Mutating an antibody against a STAS domain

The surface this antibody covers is made of two helical stretches and the loops that follow them. It is rich in leucine and alanine, with charged and polar side chains scattered around them. It belongs to a STAS domain-containing protein from Alphaproteobacteria.

Target: MTVRLVDGVTIVLEGQCEIDDADPLLRHLLAAPHATVDWRLCQGAHTAIIQILLASKAVVHGLPDSIFLQRNVAPLVKKAQD

Starting antibody Fv: VH: EVQLVQSGRGLVRPGGSLRLSCAASGFSEGLSLMSWVRQGPGMGLEWVSTINELLGTIYYVDSVKGRFTISRDNSKDTLFLHMTSLRAEDTAVYYCAKLDLNSALRTLSVSWGQGTLVTVSS VL: DIVMTQSPSTLSASVGDRVTITCRASQSIGSLLAWYQQKPGKAPKLLMYKASILQTGVPSRFSGSGSGTEFTLTISSLQTDDFATYYCQKLDSSSWTFGPGTKVEIK

The two are predicted to dock like this:
């Protein structure tokens, strides 16, 4: 699965997270509002996924497995959670 | 604190139409969902509709599909419920509600408007 | 569609009593469960979410437990301010299905 909740404490993003992963991600954030988002295995993310991470002020763990996400998205996500 | 102020009461005949409004003000951080929830006389709470502000996805309870439309203005400060083909069973107090989620602050809250009485009667 | 039920529908109690209200979902909802308190003529007030996380400002005499299909709300020592109707709700990104309510009345 591209978006999973692990042990009620970590939301894992893995591989190519597409538009259909947006609702599962939002549902996991509601179910585990204190969870961190581990995106170290995330190779790509639809704009909707990125917008959810920014809007929810998600706390991320590590760097994504994508140069584009590392350079262009990770700084924004870290700044949004401040 | 988020404040939700709703439009005044409405009286309408069966088959009629009415638009409810819910104006939001105050500080809100994070991801938001907005909903309409109604309560008939002496009845429990019934969810009506939800809009995800960020994604624009919209959901309705089956009993209102095709008759009710949830929407927001471009400023995101006002939520609307446009109701058509109203029936006696739609008589209720209609509440707007706003869920706010901030994962960094570890907060989830739901703010409620004061309610708008809608009466559908001949 | 998920059906939410509550028991009892009405409960008579005295100040100081321990009160327990049960909520049941027709299918597993994990921990996506919220509890609300509503007094006559007022909007609902969120008490807790994720089945057991108390909202800020809610007294510690309120507690919640459960997951899957069975959930409980407990008031350890009922106060005069606690006479109200209590609703469970599946709190989801889409539908917000409510239970039918439990009215807590003074004995």
């Amino acid at each position: 699965m591209t978006v999973r909740l692990v042990d009620g404490v970590t939301i894992v993003l893995e591989g190519q997270c597409e538009i259909d992963d947006a609702d599962p991600l939002l549902r996991h954030l509601l179910a585990a509002p204190h969870a961190t988002v581990d995106w170290r295995l995330c190779q790509g993310a639809h704009t909707a996924i990125i917008q959810i991470l920014l809007a929810s002020k998600a706390v991320v763990h590590g760097l994504p497995d994508s140069i584009f996400l590392q350079r262009n998205v990770a700084p924004l996500v870290k700044k949004a959670q401040d | 604190e988020v404040q939700l102020v709703q439009s005044g009461r409405g009286l309408v005949r069966p088959g009629g139409s009415l638009r409810l409004s819910c104006a939001a003000s105050g500080f809100s951080e994070g991801l938001s969902l907005m909903s309409w929830v109604r309560q008939g006389p002496g009845m429990g709470l019934e969810w009506v509709s939800t809009i995800n502000e960020l994604l624009g996805t919209i959901y309705y309870v089956d009993s209102v599909k095709g008759r009710f439309t949830i929407s927001r203005d471009n400023s995101k400060d006002t939520l609307f419920l446009h109701m058509t083909s109203l029936r006696a069973e739609d008589t209720a107090v209609y509440y707007c509600a706003k869920l706010d989620l901030n994962s960094a602050l570890r907060t989830l809250s739901v703010s409620w408007g004061q309610g708008t009485l809608v009466t559908v009667s001949s | 569609d998920i059906v939410m039920t509550q028991s009892p529908s009405t409960l008579s109690a005295s100040v100081g009593d321990r009160v327990t209200i049960t909520c049941r979902a027709s299918q597993s909802i994990g921990s996506l469960l919220a509890w609300y308190q509503q007094k006559p003529g007022k909007a609902p007030k969120l008490l807790m979410y994720k089945a057991s996380i108390l909202q800020t400002g809610v007294p510690s005499r309120f507690s919640g437990s459960g997951s899957g299909t069975e959930f409980t709300l407990t008031i350890s020592s009922l106060q005069t301010d606690d006479f109200a109707t209590y609703y469970c709700q599946k709190l989801d990104s889409s539908s917000w299905t409510f239970g039918p309510g439990t009215k807590v009345e003074i004995k």

Every structure and binding outcome here is a computed prediction, and none is a measurement. Numbering runs sequentially along each chain and follows no antibody scheme. Antibody residues are marked heavy or light, and all others belong to the target. Each mutant is made from, and compared with, the best design so far, called the reference.

Problem: How does light L91I bind the target compared with the reference?

Solution: It is predicted to bind about as well. Light Leu91, in CDR-L3, has no lasting contact with the target, and isoleucine only grazes target Leu30. Trading one greasy side chain for its isomer seems to matter little here, and the starting design remains the reference.

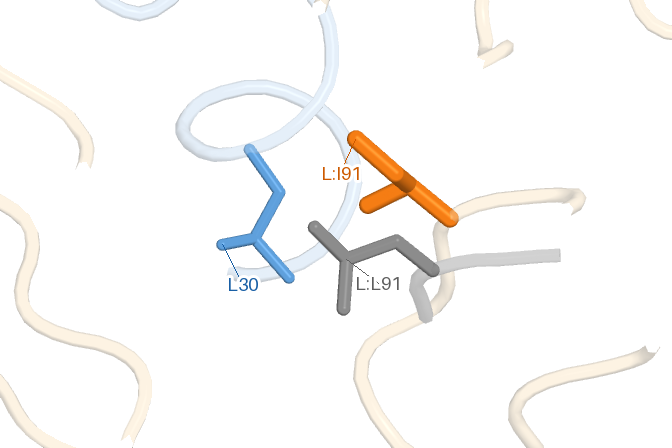
Light L91I near target Leu30, with the old side chain in gray, the new one in orange and target residues in blue. Only one of the repeated predictions is pictured each time, with dashes for its possible hydrogen bonds; the description keeps to bonds found in a majority of the models.

Problem: Is heavy S103F better, worse or a tie?

Solution: Worse, by prediction. Heavy Ser103, in CDR-H3, makes a backbone-to-backbone hydrogen bond with target Ser56. Phenylalanine keeps it and reaches target Leu29, Ala32 and Pro33, while light Lys50 also meets Pro33. However, heavy Leu101 loses Pro33, and the backbone of heavy Arg106 loses its bond to target His34. The ring may win its contacts by displacing the rest of its loop.

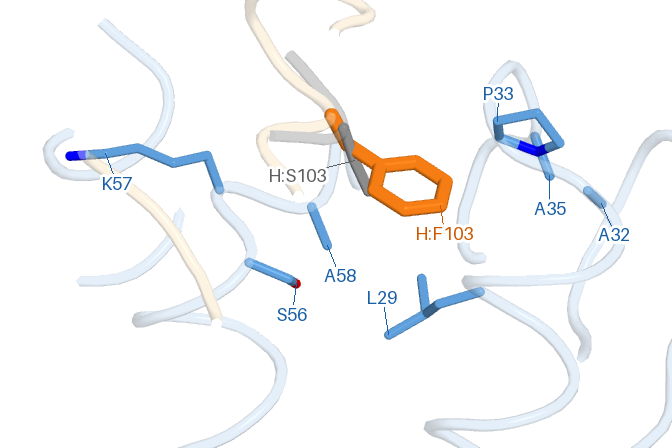
Heavy S103F with target Leu29, Ala32, Pro33 and Ser56.

Problem: Does heavy L55K improve complementarity at the interface?

Solution: No, predicted binding worsens. Heavy Leu55, in CDR-H2, rests against target Ala48. Lysine finds no stable partner, and neighboring heavy Leu54 loses touch with target Ala55. An alanine methyl group offers nothing to a positive charge, so this patch probably prefers a nonpolar cover.

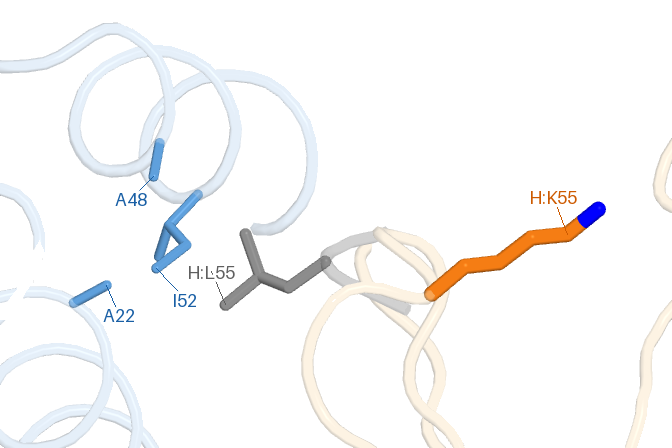
Heavy L55K with target Ala22, Ala48 and Ile52.

Problem: Does heavy L108A improve recognition of the target?

Solution: No, recognition is predicted to worsen. Heavy Leu108, in CDR-H3, only brushes target Leu30, and alanine falls short of it. Light Lys50 gains a hydrogen bond to the backbone of target Ala31, but heavy Leu99 loses Leu30 and heavy Arg106 loses its backbone bond to His34. The leucine may act as a prop for the loop, contributing more than its own contact suggests.

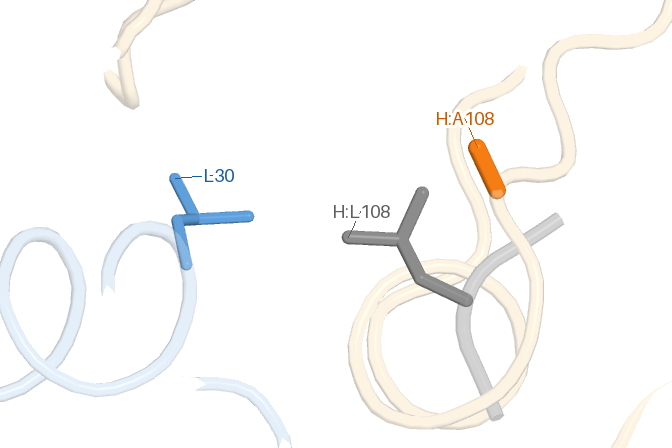
Heavy L108A near target Leu30.

Problem: Is light S93Y affinity-enhancing, affinity-reducing or neutral?

Solution: Affinity-enhancing, in the model. Light Ser93, in CDR-L3, touches only target Leu26, whereas tyrosine lies across Asp23, Leu26 and Arg27. A broad ring with a polar tip is a plausible match for a helix face that mixes a leucine with charged residues. This mutant becomes the reference.

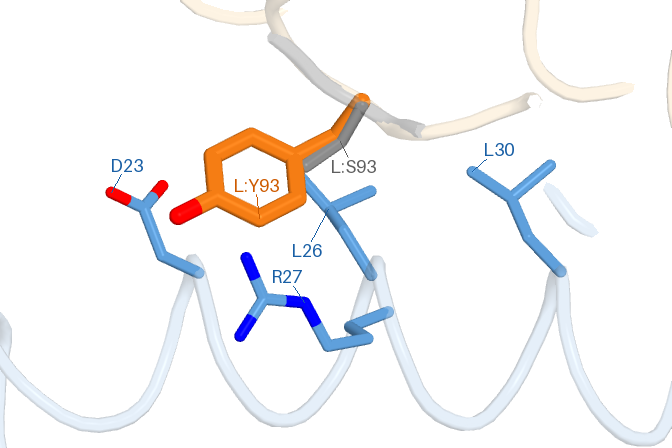
Light S93Y with target Asp23, Leu26, Arg27 and Leu30.

Problem: How does heavy L31H bind compared with the reference?

Solution: It is predicted to bind far more weakly. Heavy Leu31, in CDR-H1, nestles among target Leu26, Ile52, Ala55 and Ser56, bridging both helices, and its backbone bonds to that of Ala55. With histidine, no reliable bound structure emerges. A flat, polar ring likely suits this mostly hydrophobic spot poorly.

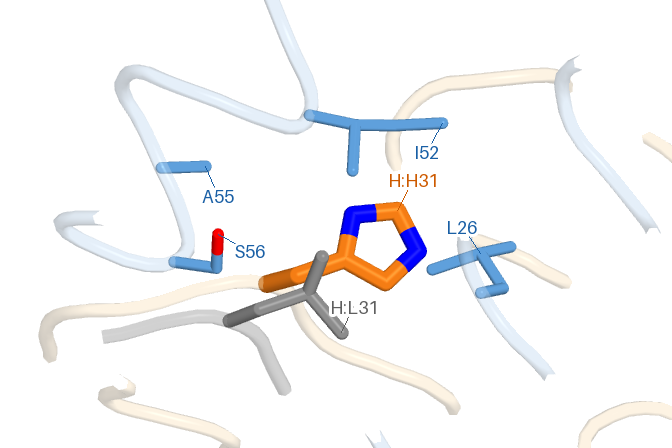
Heavy L31H with target Leu26, Ile52, Ala55 and Ser56.

Problem: Does heavy G30F come out better, worse or tied?

Solution: Much worse, according to the prediction. Heavy Gly30, in CDR-H1, skims target Ala55 and Lys57, and with phenylalanine the antibody cannot be placed with any confidence. There may be no room for a ring, or the loop may need a backbone shape that comes easily only to glycine.

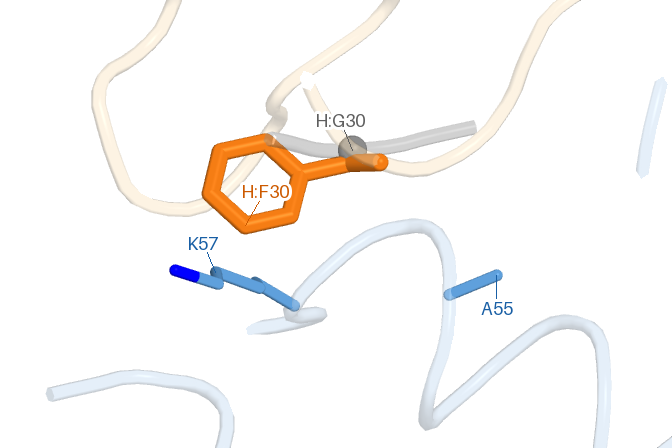
Heavy G30F with target Ala55 and Lys57.

Problem: Does heavy L31Q make the interface more complementary?

Solution: No, predicted binding worsens sharply. The contacts of heavy Leu31 with both target helices again give way to an uncertain complex. Glutamine is flexible and close to leucine in size, so together with histidine it points to polarity as the likely trouble. Burying an amide without hydrogen-bond partners is costly.

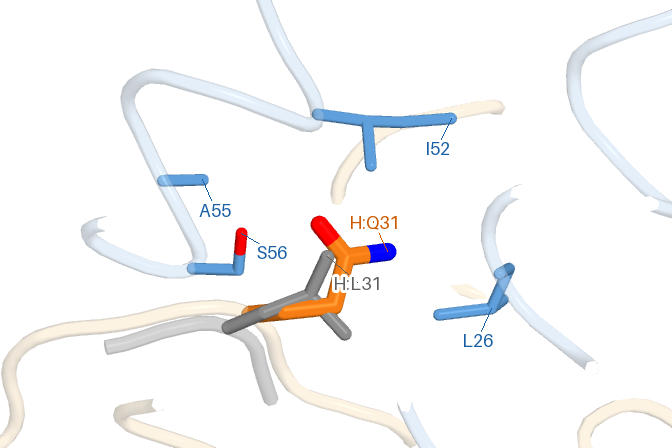
Heavy L31Q with target Leu26, Ile52, Ala55 and Ser56.

Problem: Does heavy S103D confer better recognition?

Solution: No, modelled recognition is far worse. The backbone bond from heavy Ser103 to target Ser56 disappears, aspartate holds no contact, and the antibody shifts on the target. Heavy Leu105 now meets Ser56, but heavy Leu31 loses both Ser56 and its bond to Ala55, and heavy Leu54 loses Ile52. A carboxylate is probably unwelcome among the nonpolar groups and backbone carbonyls here.

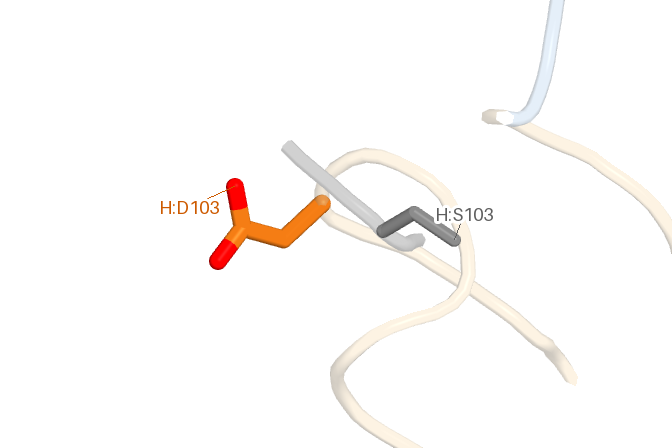
Heavy S103D, with the old antibody laid onto the new pose and no target residue near enough to draw.

Problem: How would you classify heavy G30A: affinity-enhancing, affinity-reducing or neutral?

Solution: It is predicted to be affinity-reducing. Heavy Gly30 lightly touches target Ala55 and Lys57, and alanine keeps only the faint contact with Ala55. The penalty is milder than with phenylalanine, but a cost for even a methyl group fits either tight space or a need for glycine's backbone freedom.

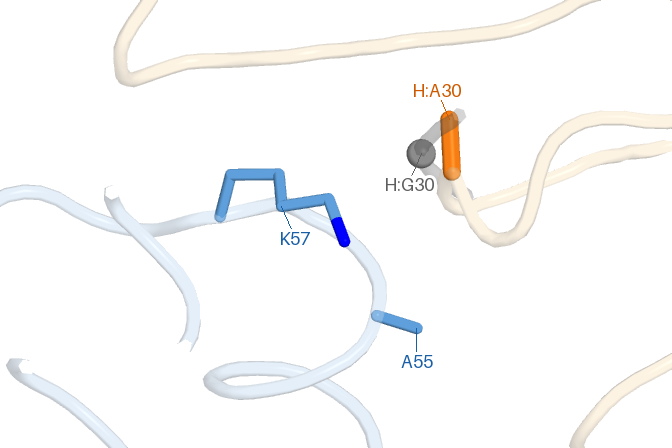
Heavy G30A with target Ala55 and Lys57.

Problem: How does light L32A bind relative to the reference?

Solution: It is predicted to bind much more tightly. Light Leu32, in CDR-L1, presses against target Arg27, Leu30 and Ala31. Alanine keeps only Ala31, which light Lys50 stops touching. The gains appear in CDR-H3: heavy Ser103 adds a hydrogen bond to the backbone of target Ser56, heavy Arg106 adds one to His34, and heavy Leu108 reaches Pro33. The leucine may have been a wedge that kept the heavy chain from settling. Light L32A joins light S93Y in the reference.

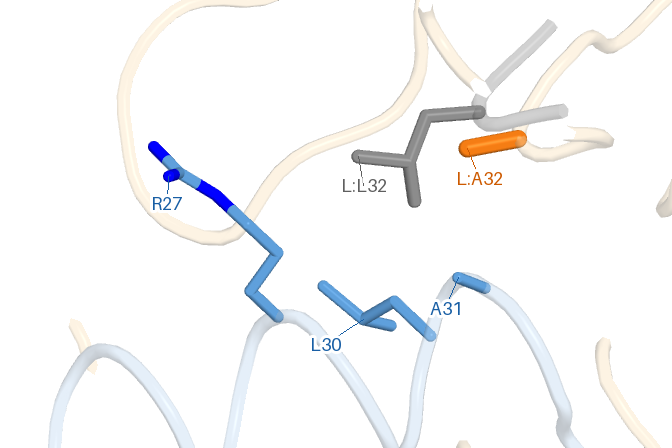
Light L32A with target Arg27, Leu30 and Ala31.

Problem: Better, worse or tie for heavy S103I?

Solution: The prediction is roughly a tie. Isoleucine keeps the backbone-to-backbone bond with target Ser56 but gives up the additional bond that serine now makes. In exchange it contacts target Leu29, Pro33, Ser56, Ala58 and Val59, and the two effects seem to cancel. The site apparently accepts a moderate aliphatic group, although the ring and the charge fared badly in earlier references. Serine stays.

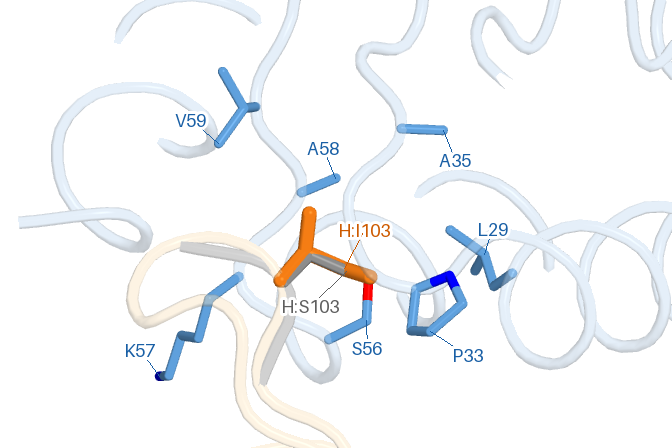
Heavy S103I with target Leu29, Pro33, Ser56, Ala58 and Val59.

Problem: Does heavy L33F improve the fit to the target?

Solution: Yes, predicted binding improves. Heavy Leu33, in CDR-H1, hardly reaches target Leu30, while phenylalanine sits firmly against it. Heavy Arg106 also gains a hydrogen bond to the backbone of target His34. The larger ring probably fills spare room beside the target's leucine, and this mutation is carried into the reference.

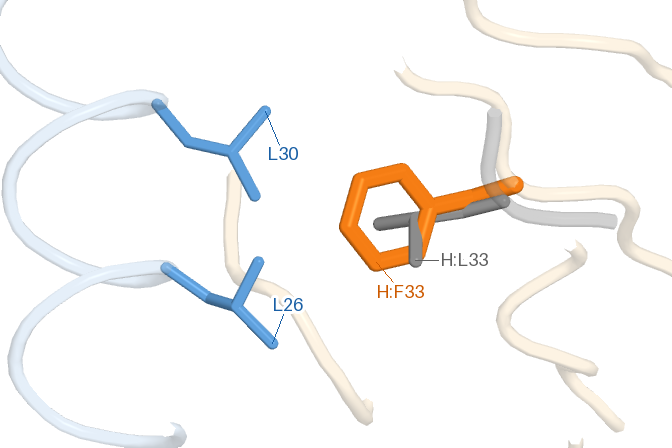
Heavy L33F with target Leu26 and Leu30.

Problem: Does heavy R106Y improve recognition?

Solution: No, computed recognition worsens. Heavy Arg106, in CDR-H3, lies against target His34 and hydrogen bonds to it through both backbone and side chain. Tyrosine keeps the packing and the bond from its own backbone but loses the side-chain bonds. A new bond from heavy Ser103 to the backbone of target Pro33 does not make up for them. Arginine's reach and multiple donors seem hard to replace.

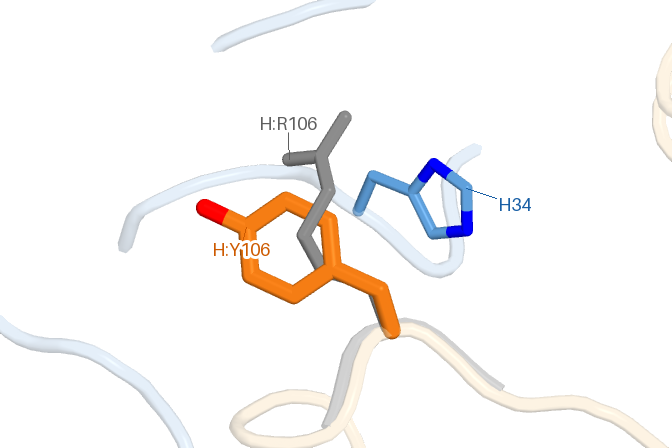
Heavy R106Y with target His34.

Problem: Does heavy L54V enhance affinity, reduce it or leave it alone?

Solution: It is predicted to be about neutral. Heavy Leu54, in CDR-H2, covers target Gln51, Ile52 and Ala55. The shorter valine loses Ile52, but heavy Leu55 picks up Gln51, which may compensate. The reference keeps its leucine.

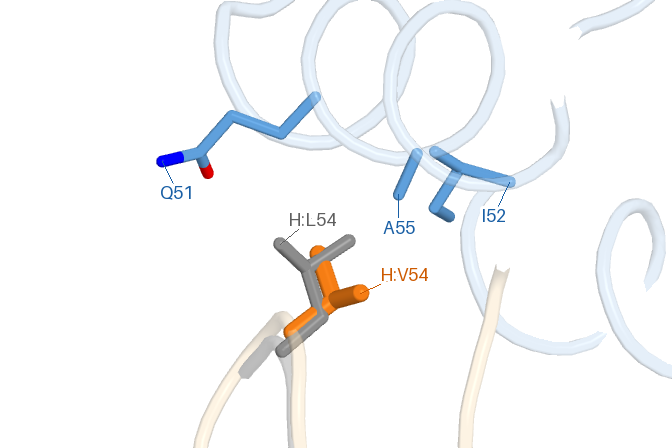
Heavy L54V with target Gln51, Ile52 and Ala55.

Problem: How does heavy F33V compare with the reference in binding?

Solution: It is expected to bind far more weakly. Valine does not keep the phenylalanine's contact with target Leu30. Heavy Leu99 loses Leu30 too, heavy Leu101 loses Pro33, and heavy Arg106 loses its backbone bond to His34. Heavy Glu29 gains a salt bridge to target Lys57, and light Lys50 gains contacts with target Leu29 and Leu30, without rescuing the mutant. Across valine, leucine and phenylalanine, the results suggest that reaching Leu30 is what counts.

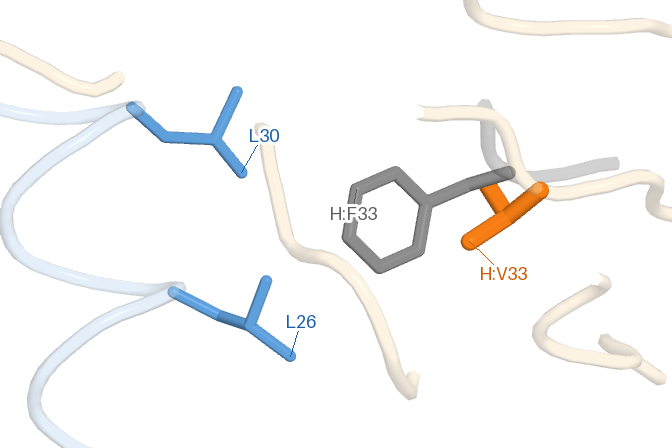
Heavy F33V with target Leu26 and Leu30.

Problem: Is light L91E better, worse or a tie?

Solution: Far worse, in the model. Light Leu91 has no persistent target contact, yet glutamate leaves no trustworthy bound arrangement, so direct contacts do not explain the result. Since isoleucine was tolerated, the position may need to stay nonpolar, whether to support nearby loops or to keep charge away from target Leu30.

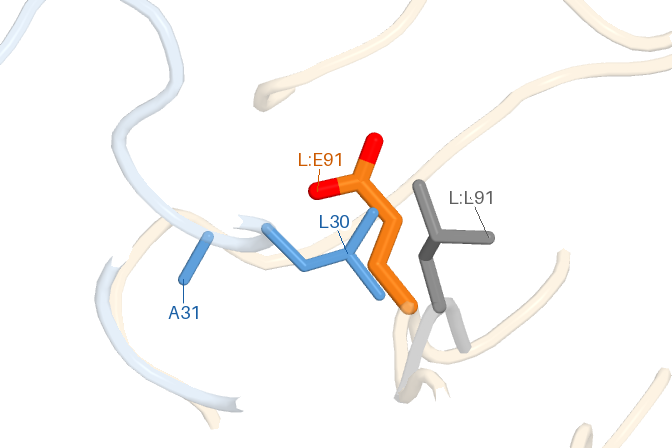
Light L91E with target Leu30 and Ala31.

Problem: Does heavy A104I improve complementarity with the target?

Solution: No, predicted binding worsens greatly. Heavy Ala104, in CDR-H3, bonds backbone to backbone with target Lys57 and touches Lys57 and Gln81. Isoleucine keeps all this and adds target Ala80, while heavy Arg106 loses its bond to the His34 backbone. These changes seem too small for so large a drop, though a branched side chain might strain the loop.

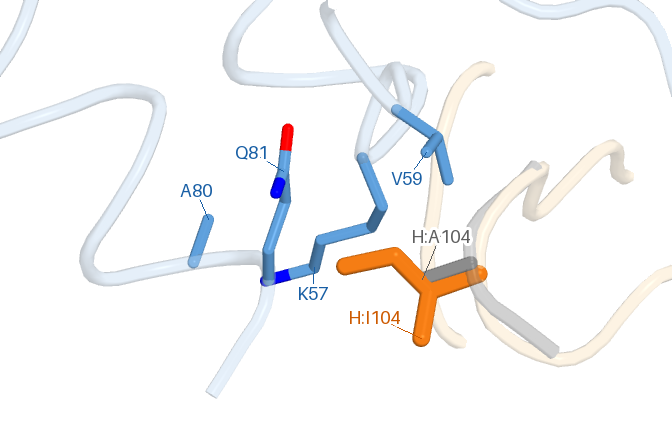
Heavy A104I with target Lys57, Val59, Ala80 and Gln81.

The best design carries light S93Y + light L32A + heavy L33F. It is predicted to bind far better than the starting antibody, and its interface is modelled with confidence.

Final antibody Fv: VH: EVQLVQSGRGLVRPGGSLRLSCAASGFSEGLSFMSWVRQGPGMGLEWVSTINELLGTIYYVDSVKGRFTISRDNSKDTLFLHMTSLRAEDTAVYYCAKLDLNSALRTLSVSWGQGTLVTVSS VL: DIVMTQSPSTLSASVGDRVTITCRASQSIGSALAWYQQKPGKAPKLLMYKASILQTGVPSRFSGSGSGTEFTLTISSLQTDDFATYYCQKLDYSSWTFGPGTKVEIK

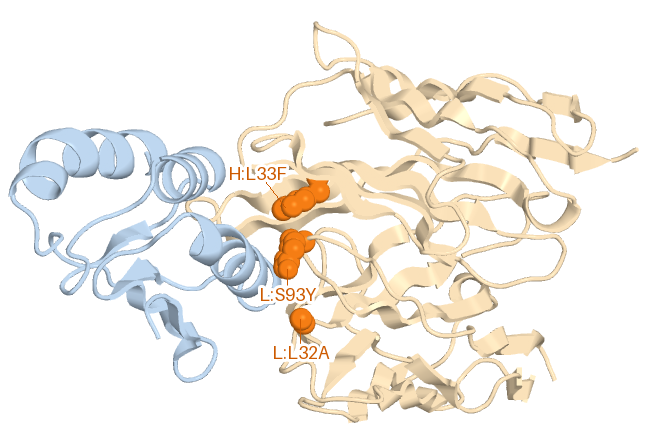
The final complex, with the target in pale blue, the antibody in pale orange and side chains that differ from the start as orange spheres.

The predictions favor a hydrophobic center over the target's two helices: leucine at heavy 31 against Leu26, Ala55 and Ser56, and phenylalanine at heavy 33, alongside heavy Leu99, against Leu30. Nonpolar side chains at heavy 54 and 55 cover the helix around Ile52, with valine also acceptable at 54. From the light chain, they favor tyrosine at 93 across target Asp23, Leu26 and Arg27, next to the salt bridge from light Asp92 to Arg27, and a small alanine at 32 facing target Ala31.

At the target's loops and the helix end beside them, the predictions favor hydrogen bonds from CDR-H3. Serine or isoleucine at heavy 103 and alanine at heavy 104 pair their backbones with Ser56 and Lys57, arginine at heavy 106 holds His34, and leucine at heavy 108 meets Pro33.

They disfavor polar side chains at heavy 31, the charges tried at heavy 55, heavy 103 and light 91, added bulk at heavy 30 or 104, a ring at heavy 103, and trimming at heavy 33 or 108. On this target, an extra contact appears worth having only if it leaves CDR-H3 well seated.